# Side-chain swaps in a nanobody against a putative pre-16S rRNA nuclease

The target is a bacterial putative pre-16S rRNA nuclease: MDILKALGVDYGEVRIGIACSDDLGMFAHPLETVQACEANPIARIAEIIDQKSIEIIVIGMPRSLDGSYGKAAQKVSDFVDKITSAMPTIKVVTQDERFTTTLAQQKLHDAGHSIKSSRHLIDQAAAVEILQSYLDGKKYEPT

The starting nanobody, numbered sequentially rather than by an antibody scheme, is: DVQLVESGGGLVQPGGSLRLSCAASESIANSRLMAWYRQGPGEQRELVAVIFRSGSTKYADSVKGRFTISRDNAKNMVYLLMSNLRPEDTAVYYCNRDFEPPWGQGTQVTVSS

Predicted starting complex, target first:
């Protein structure tokens, strides 16, 4: 019966895209782009979690085309470890994904945005795709 | 680089109270959060309490209703008021800014009969 408020995260070493679910857990919406070097990303994510009453983080886990996890996946795993260390009560779920940044770029291009002028929107859109994929998967889970 | 100095620990009986203090070498007014952690013997360091820049607070379930975090930005101080202490609260307590290093030496709290 309880609907978990979720945060979608597209991790990058420079910028981190953030998305948030609606109160019904059906649709993901863009929220923010966090600058990893200047913003202290873990502390900023903790602020967002508090402000939005987030109960679960959904973070994208990149896979190579052959289905294996490489260096990019290790960097995501390291980031998850930092989150879990800092905020041990938050649930963290990884969402396997590929090409979410490319998909986000295509959607923004289809809407008329240039890549340069839309960089922060691209990060947020990737986070939306990650979170939406998770939310859509939950709708079809067997009981 | 901020330096954080914890104090106020000691030996206390079960059910007792202590007030921990954390002095910061730099202004904490613009920090996103301040936190208290603890590490018991043979245990991993665990988050105990957080106070955000907004004034919102969060607590570990094990201390909810017994501990109160506060901050005084003018004095660059963070406090942890601990009440109804239990033997399980025995640990070294560390103050932290923004979930980042550095860590201080901490202050020992021992709850024993």
């Amino acid at each position: 019966m309880d609907i978990l408020k979720a945060l979608g995260v597209d991790y990058g070493e420079v910028r981190i895209g953030i998305a948030c679910s609606d109160d019904l857990g059906m649709f993901a919406h863009p929220l923010e782009t966090v600058q990893a070097c200047e913003a202290n990303p873990i502390a900023r994510i903790a602020e967002i979690i508090d402000q939005k009453s987030i109960e679960i983080i959904v973070i994208g886990m990149p896979r190579s085309l052959d289905g294996s996890y490489g260096k990019a996946a290790q960097k995501v795993s390291d980031f998850v470890d930092k989150i879990t260390s800092a905020m041990p009560t938050i649930k963290v779920v990884t969402q396997d994904e590929r090409f979410t940044t490319t998909l986000a770029q295509q959607k923004l291009h289809d809407a008329g945005h240039s890549i340069k002028s839309s960089r922060h929107l691209i990060d947020q859109a990737a986070a939306v795709e990650i979170l939406q994929s998770y939310l859509d998967g939950k709708k079809y889970e067997p009981t | 680089d901020v330096q954080l100095v914890e104090s106020g620990g000691g030996l206390v009986q079960p059910g007792g109270s202590l007030r921990l203090s954390c002095a910061a070498s730099e202004s904490i007014a613009n920090s996103r959060l301040m936190a208290w952690y603890r590490q018991g013997p043979g245990e991993q360091r665990e988050l105990v309490a957080v106070i955000f820049r907004s004034g919102s607070t969060k607590y570990a379930d094990s201390v909810k209703g017994r501990f109160t975090i506060s901050r005084d930005n003018a004095k660059n101080m963070v406090y942890l008021l601990m009440s109804n202490l239990r033997p399980e609260d025995t640990a070294v307590y560390y103050c932290n800014r923004d979930f980042e290093p550095p860590w201080g030496q901490g202050t020992q709290v021992t709850v024993s009969s």

All structures and binding effects here are computed, and would need experiments to confirm them.

1. The swap D98S changes a binder CDR3 aspartate that makes a backbone hydrogen bond with target N40 and rests against A43. The result is predicted to be a poorer binder than the parent sequence, which at this point is the starting nanobody. No reliable bound position emerges. Serine could in principle keep a backbone bond, so the loss suggests that the side chain matters too.

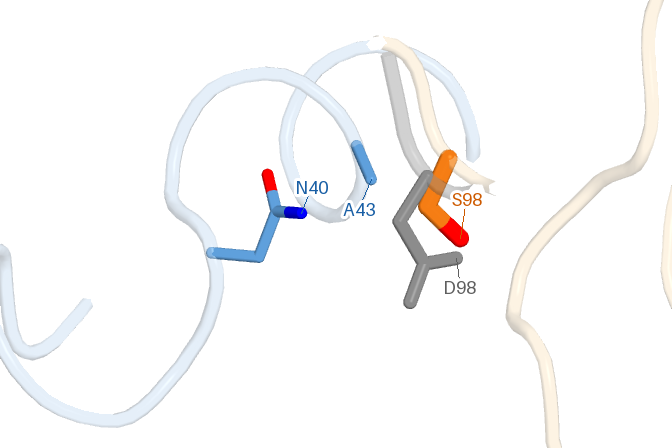
Binder swap D98S beside target N40 and A43, with the old side chain in gray, the new one in orange and target residues in blue. Only one of the repeated predictions is pictured each time, with dashes for its possible hydrogen bonds; the text follows the consensus of the predictions, so the two can differ.

2. R32G removes a CDR1 side chain that lies across target A43, R44 and E47, forming a salt bridge with E47 while sitting near the like charge of R44. Against the target, this variant is expected to perform far worse than the parent sequence. It cannot be placed with confidence. Glycine gives up both packing and charge pairing and may loosen the loop, which probably outweighs any relief from repulsion.

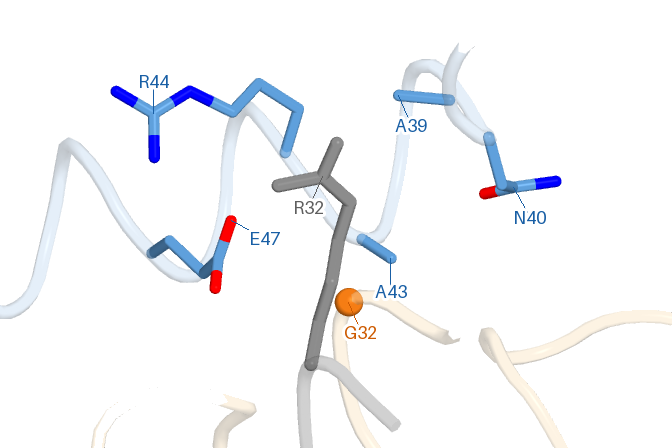
Binder swap R32G with target A39, N40, A43, R44 and E47.

3. F52Y adds a hydroxyl to the CDR2 ring lying on target A46, E47 and D50, while D98Y puts a large ring where aspartate meets target N40 and A43. With both introduced, the modelled complex is far weaker than that of the parent sequence. Its geometry is uncertain. Crowding against the target helix is plausible, but either tyrosine could be responsible.

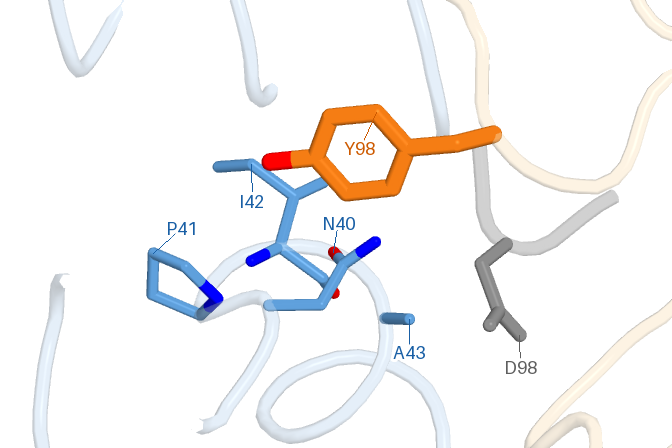
Binder swap D98Y, laid onto the parent's pose, near target N40, P41, I42 and A43.

4. S56N replaces the CDR2 serine that hydrogen bonds to target D50. This is predicted to give a poorer binder than the parent sequence, with no dependable binding mode. Asparagine can also donate a hydrogen bond, so the small hydroxyl may simply have the better reach and angle for this carboxylate.

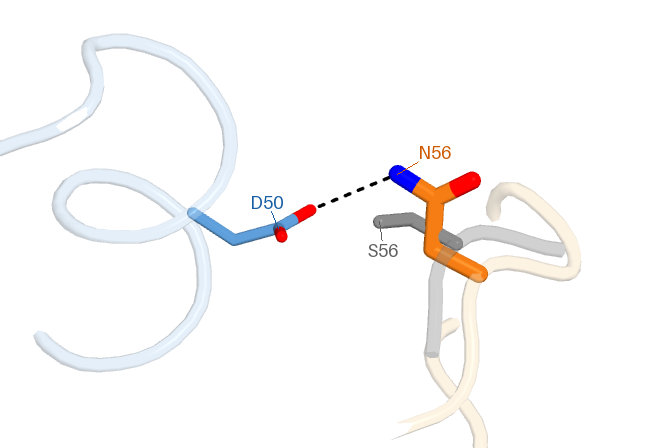
Binder swap S56N next to target D50.

5. S56R changes the same partner of target D50, together with T57S in CDR2 and P101D in CDR3, where neither old residue has a steady target contact. The variant is computed to perform worse than the parent sequence. Binder R56 does lean on D50 and form a salt bridge, while S57 and D101 still make no lasting contact. These contacts do not explain the loss. Binder K58 already pairs with D50 in the parent, so another cation may add little, and the other swaps could alter loop shape.

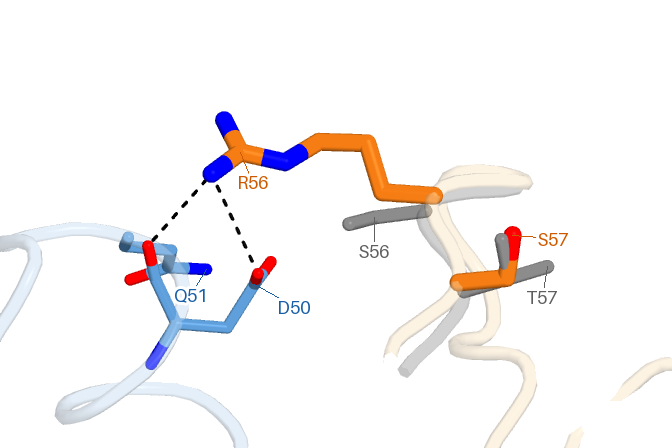
Binder swaps S56R and T57S with target D50 and Q51.

6. F52R puts a flexible cation in place of the ring covering target A46, E47 and D50. When it is introduced, the predicted complex is far weaker than with the parent sequence, and has no well-defined arrangement. Although two of those neighbours are acidic, the site seems to prefer a flat, nonpolar face against the alanine and the carbon portions of the acids.

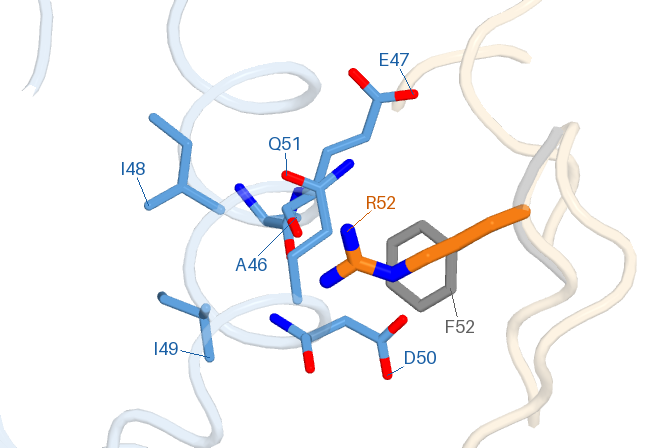
Binder swap F52R, overlaid on the parent's pose, along target A46 through Q51.

7. R53K changes the CDR2 arginine that forms a salt bridge with target E47, and E100Y changes the CDR3 glutamate that touches and hydrogen bonds to target N40. The pair is predicted to make a poorer binder than the parent sequence. K53 only grazes E47, and Y100 has no steady contact. Two polar interactions disappear together, and either loss could account for the decline.

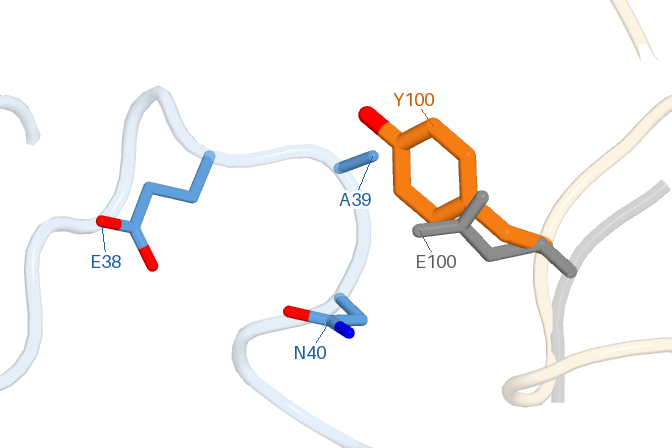
Binder swap E100Y near target E38, A39 and N40.

8. This design combines L33I, F99L and E100R. Binder L33, in CDR1, touches target A43; F99, in CDR3, sits among target I42, A43, A46, A86 and M87; and E100 bonds to target N40. The variant is expected to perform far worse than the parent sequence. Its contacts cannot be read reliably. Leucine may cover the hydrophobic patch less well than phenylalanine, though the three effects cannot be separated.

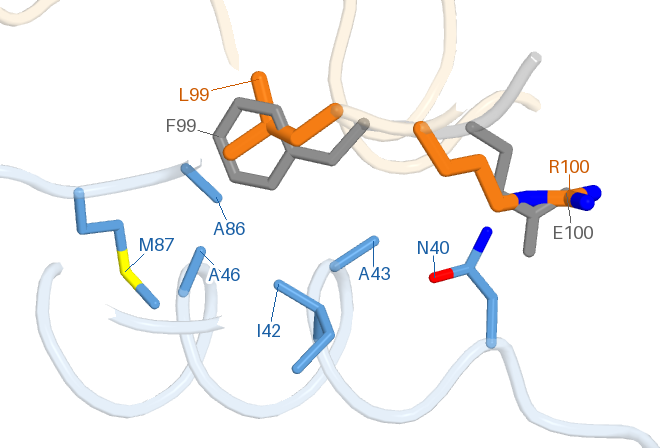
Binder swaps F99L and E100R, laid onto the parent's pose, with target N40, I42, A43, A46, A86 and M87.

9. F99P alone replaces the ring on that hydrophobic patch. With proline in place, the computed complex is far weaker than that of the parent sequence, and the nanobody finds no convincing placement. Proline removes the aromatic surface and restricts the backbone, so both lost packing and a distorted CDR3 are plausible causes.

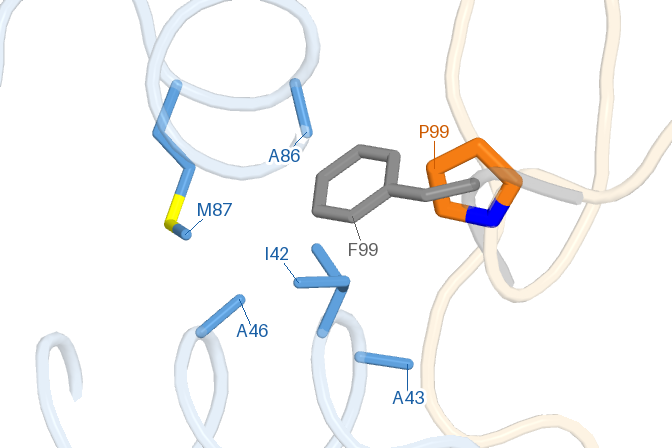
Binder swap F99P, superposed on the parent's pose, with target I42, A43, A46, A86 and M87.

10. R53L replaces an arginine paired with target E47, and D98E lengthens the acid beside target N40 and A43. Together they give a predicted better binder, which becomes the parent sequence. L53 only brushes E47, while E98 keeps the backbone bond with N40 and the contact with A43. The contacts do not explain the gain, since a salt bridge goes and nothing new appears, and neither swap can take the credit alone.

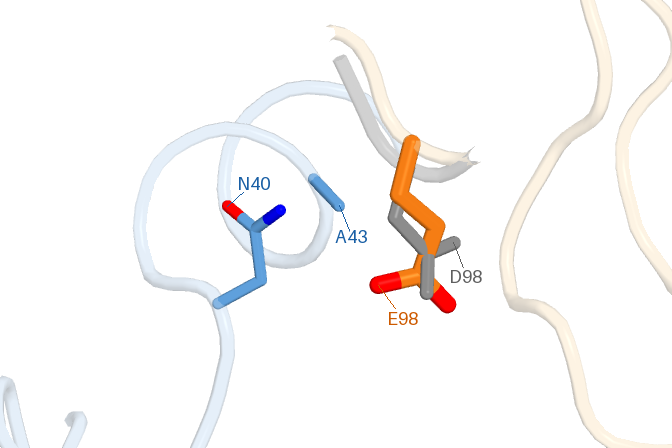
Binder swap D98E beside target N40 and A43.

11. R32Y replaces the arginine spanning target A43, R44 and E47, and F52S replaces the ring on target A46, E47 and D50. In the prediction, this variant performs far worse than the parent sequence. No trustworthy bound structure results. The swaps remove the remaining salt bridge to E47 and much of the nonpolar cover on the helix, and either could be costly.

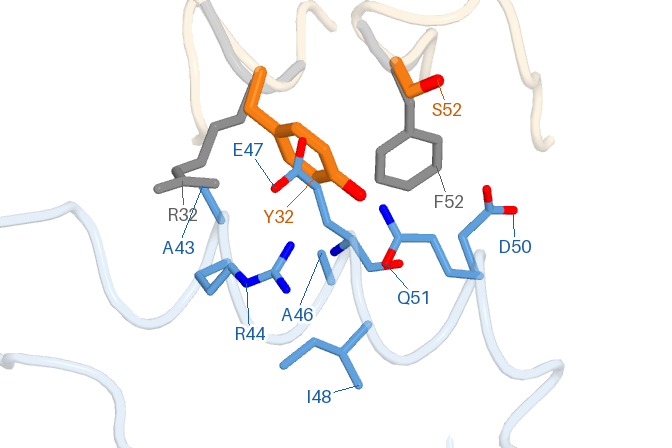
Binder swaps R32Y and F52S, laid onto the parent's pose, with target A43, R44, A46, E47 and D50.

12. E98N puts a shorter, neutral amide at the position that touches target A43 and makes a backbone bond with N40. When it is introduced, the modelled complex is tighter, and this design, carrying L53 and N98, becomes the parent sequence. N98 hydrogen bonds to N40 and fits against both N40 and A43. Binder R32 also gains a hydrogen bond to the backbone of target A39. The amide may let both loops settle more closely around the start of the helix.

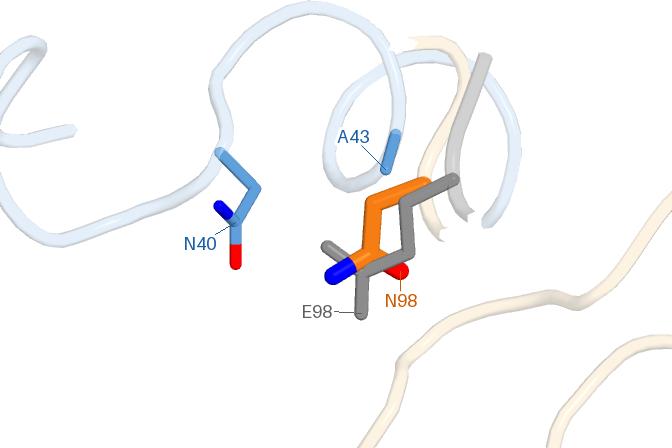
Binder swap E98N with target N40 and A43.

13. N98D restores the original aspartate in place of the asparagine that bonds to target N40 and touches A43. The prediction is a poorer binder than the parent sequence. D98 keeps the same local contacts, but binder R32 loses its bond to the target A39 backbone. Aspartate and asparagine are nearly the same shape, so the difference probably lies in charge or hydrogen-bond donation, perhaps felt through the position of R32.

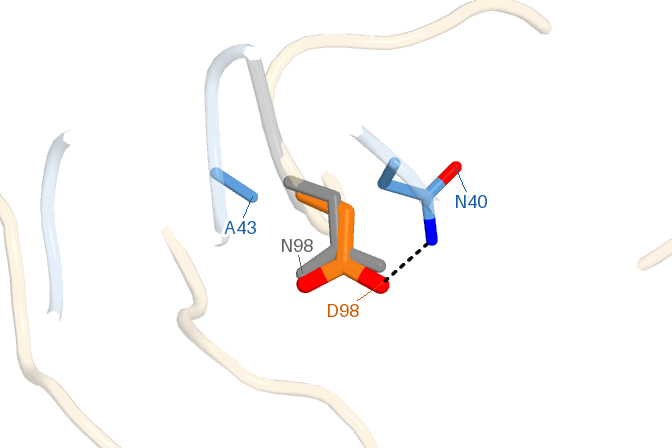
Binder swap N98D with target N40 and A43.

14. F52H puts a smaller, polar ring on target A46, E47 and D50, and S56F replaces the hydroxyl bonded to D50 with a phenyl ring. The variant is expected to perform far worse than the parent sequence. Its position on the target is unresolved. Phenylalanine cannot hydrogen bond as serine does, and histidine may pack less well at 52, but their shares of the loss are unknown.

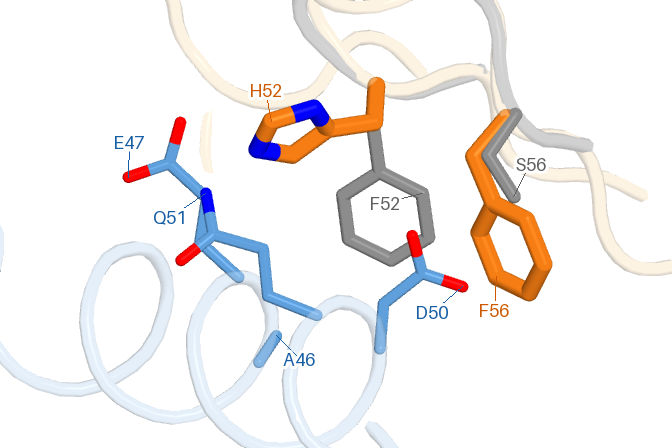
Binder swaps F52H and S56F, overlaid on the parent's pose, with target A46, E47, D50 and Q51.

15. R32I replaces the arginine that now bonds to the target A39 backbone, lies along A43 and R44, and pairs with E47. With this swap, the predicted complex is far weaker than that of the parent sequence, and no clear binding mode appears. Isoleucine can make neither polar interaction. With leucine at binder position 53, E47 is presumably left without a charged partner.

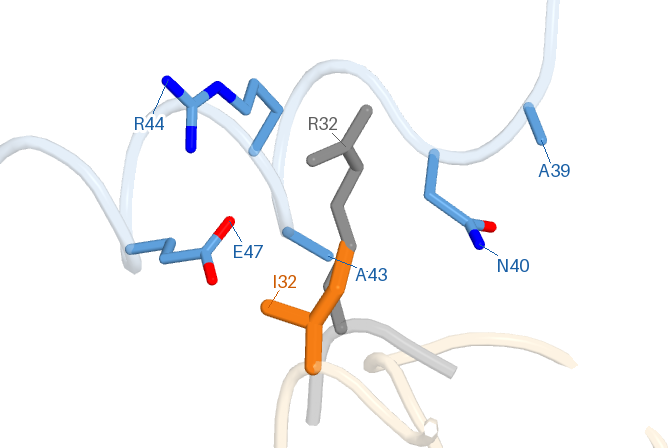
Binder swap R32I with target A39, N40, A43, R44 and E47.

16. R32I again removes that arginine, this time with N98E replacing the amide on target N40 and A43. The combination is predicted to be a poorer binder than the parent sequence, though the drop is smaller than with R32I alone. I32 lies against target A43, R44 and E47, and E98 touches N40 and A43 without a hydrogen bond. Isoleucine can evidently fit here, so the shortfall may reflect the missing polar links to A39, N40 and E47.

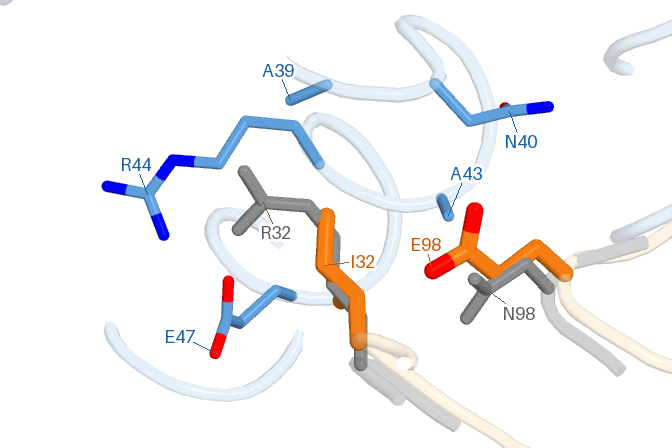
Binder swaps R32I and N98E with target A39, N40, A43, R44 and E47.

17. R32I now comes with L53R and F99Y. In the parent sequence, R32 links target A39 and E47, L53 scarcely reaches E47, and F99 contacts target I42, A46, A86 and M87. Against the target, this variant is predicted to perform better, and all three swaps are kept. I32 rests on A43, R44 and E47, while R53 takes over the salt bridge to E47 despite lying near the positive R44. Y99 retains only the A86 contact. A reasonable reading is that isoleucine supplies the packing while R53 supplies the charge, although no swap is isolated and the tyrosine's contribution is unclear.

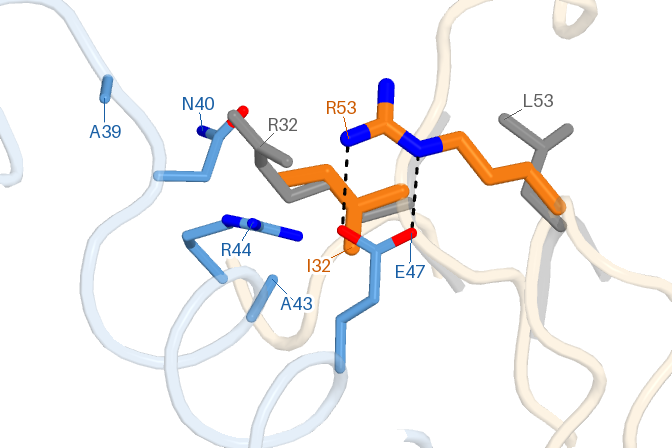
Binder swaps R32I and L53R with target A39, N40, A43, R44 and E47.

Design 17 is the best overall, and its sequence is: DVQLVESGGGLVQPGGSLRLSCAASESIANSILMAWYRQGPGEQRELVAVIFRSGSTKYADSVKGRFTISRDNAKNMVYLLMSNLRPEDTAVYYCNRNYEPPWGQGTQVTVSS

It differs from the start by R32I, D98N and F99Y, with position 53 back to arginine. It is predicted to bind far better than the starting nanobody, with moderate confidence in the modelled interface.

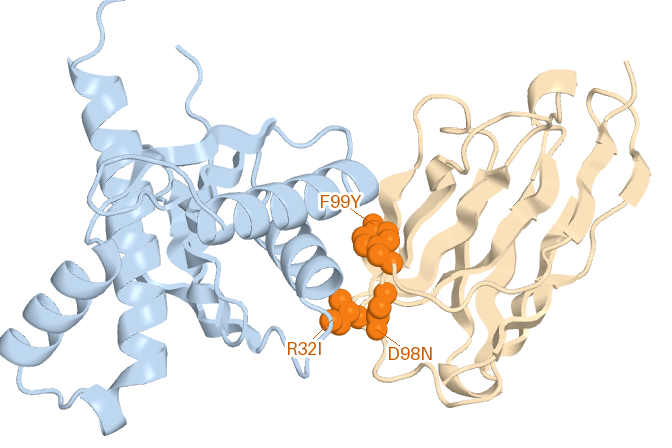
The whole final complex, with the target in pale blue, the binder in pale orange and the side chains that differ from the start as orange spheres.

On this target, the predictions favor a binder that covers the helical face from A43 to D50 with nonpolar surface and supplies partners for its acids. Binder F52 appears central, since every design replacing it fares far worse, although only arginine is tested alone. Binder L33 stays on target A43, and position 32 needs a side chain able to lie along the helix. Target E47 is best met by an arginine, from binder position 32 or 53, and isoleucine at 32 comes out ahead only alongside R53 and Y99. At target D50, the favored arrangement is the small hydroxyl of binder S56 with the charge of K58.

In CDR3, the predictions favor neutral asparagine at 98 and retention of E100, both hydrogen bonding to target N40, with phenylalanine or tyrosine at 99 facing target A86. They argue against glycine at 32, arginine at 52, larger residues at 56, serine at 98, proline at 99, and leaving target E47 without a positive partner.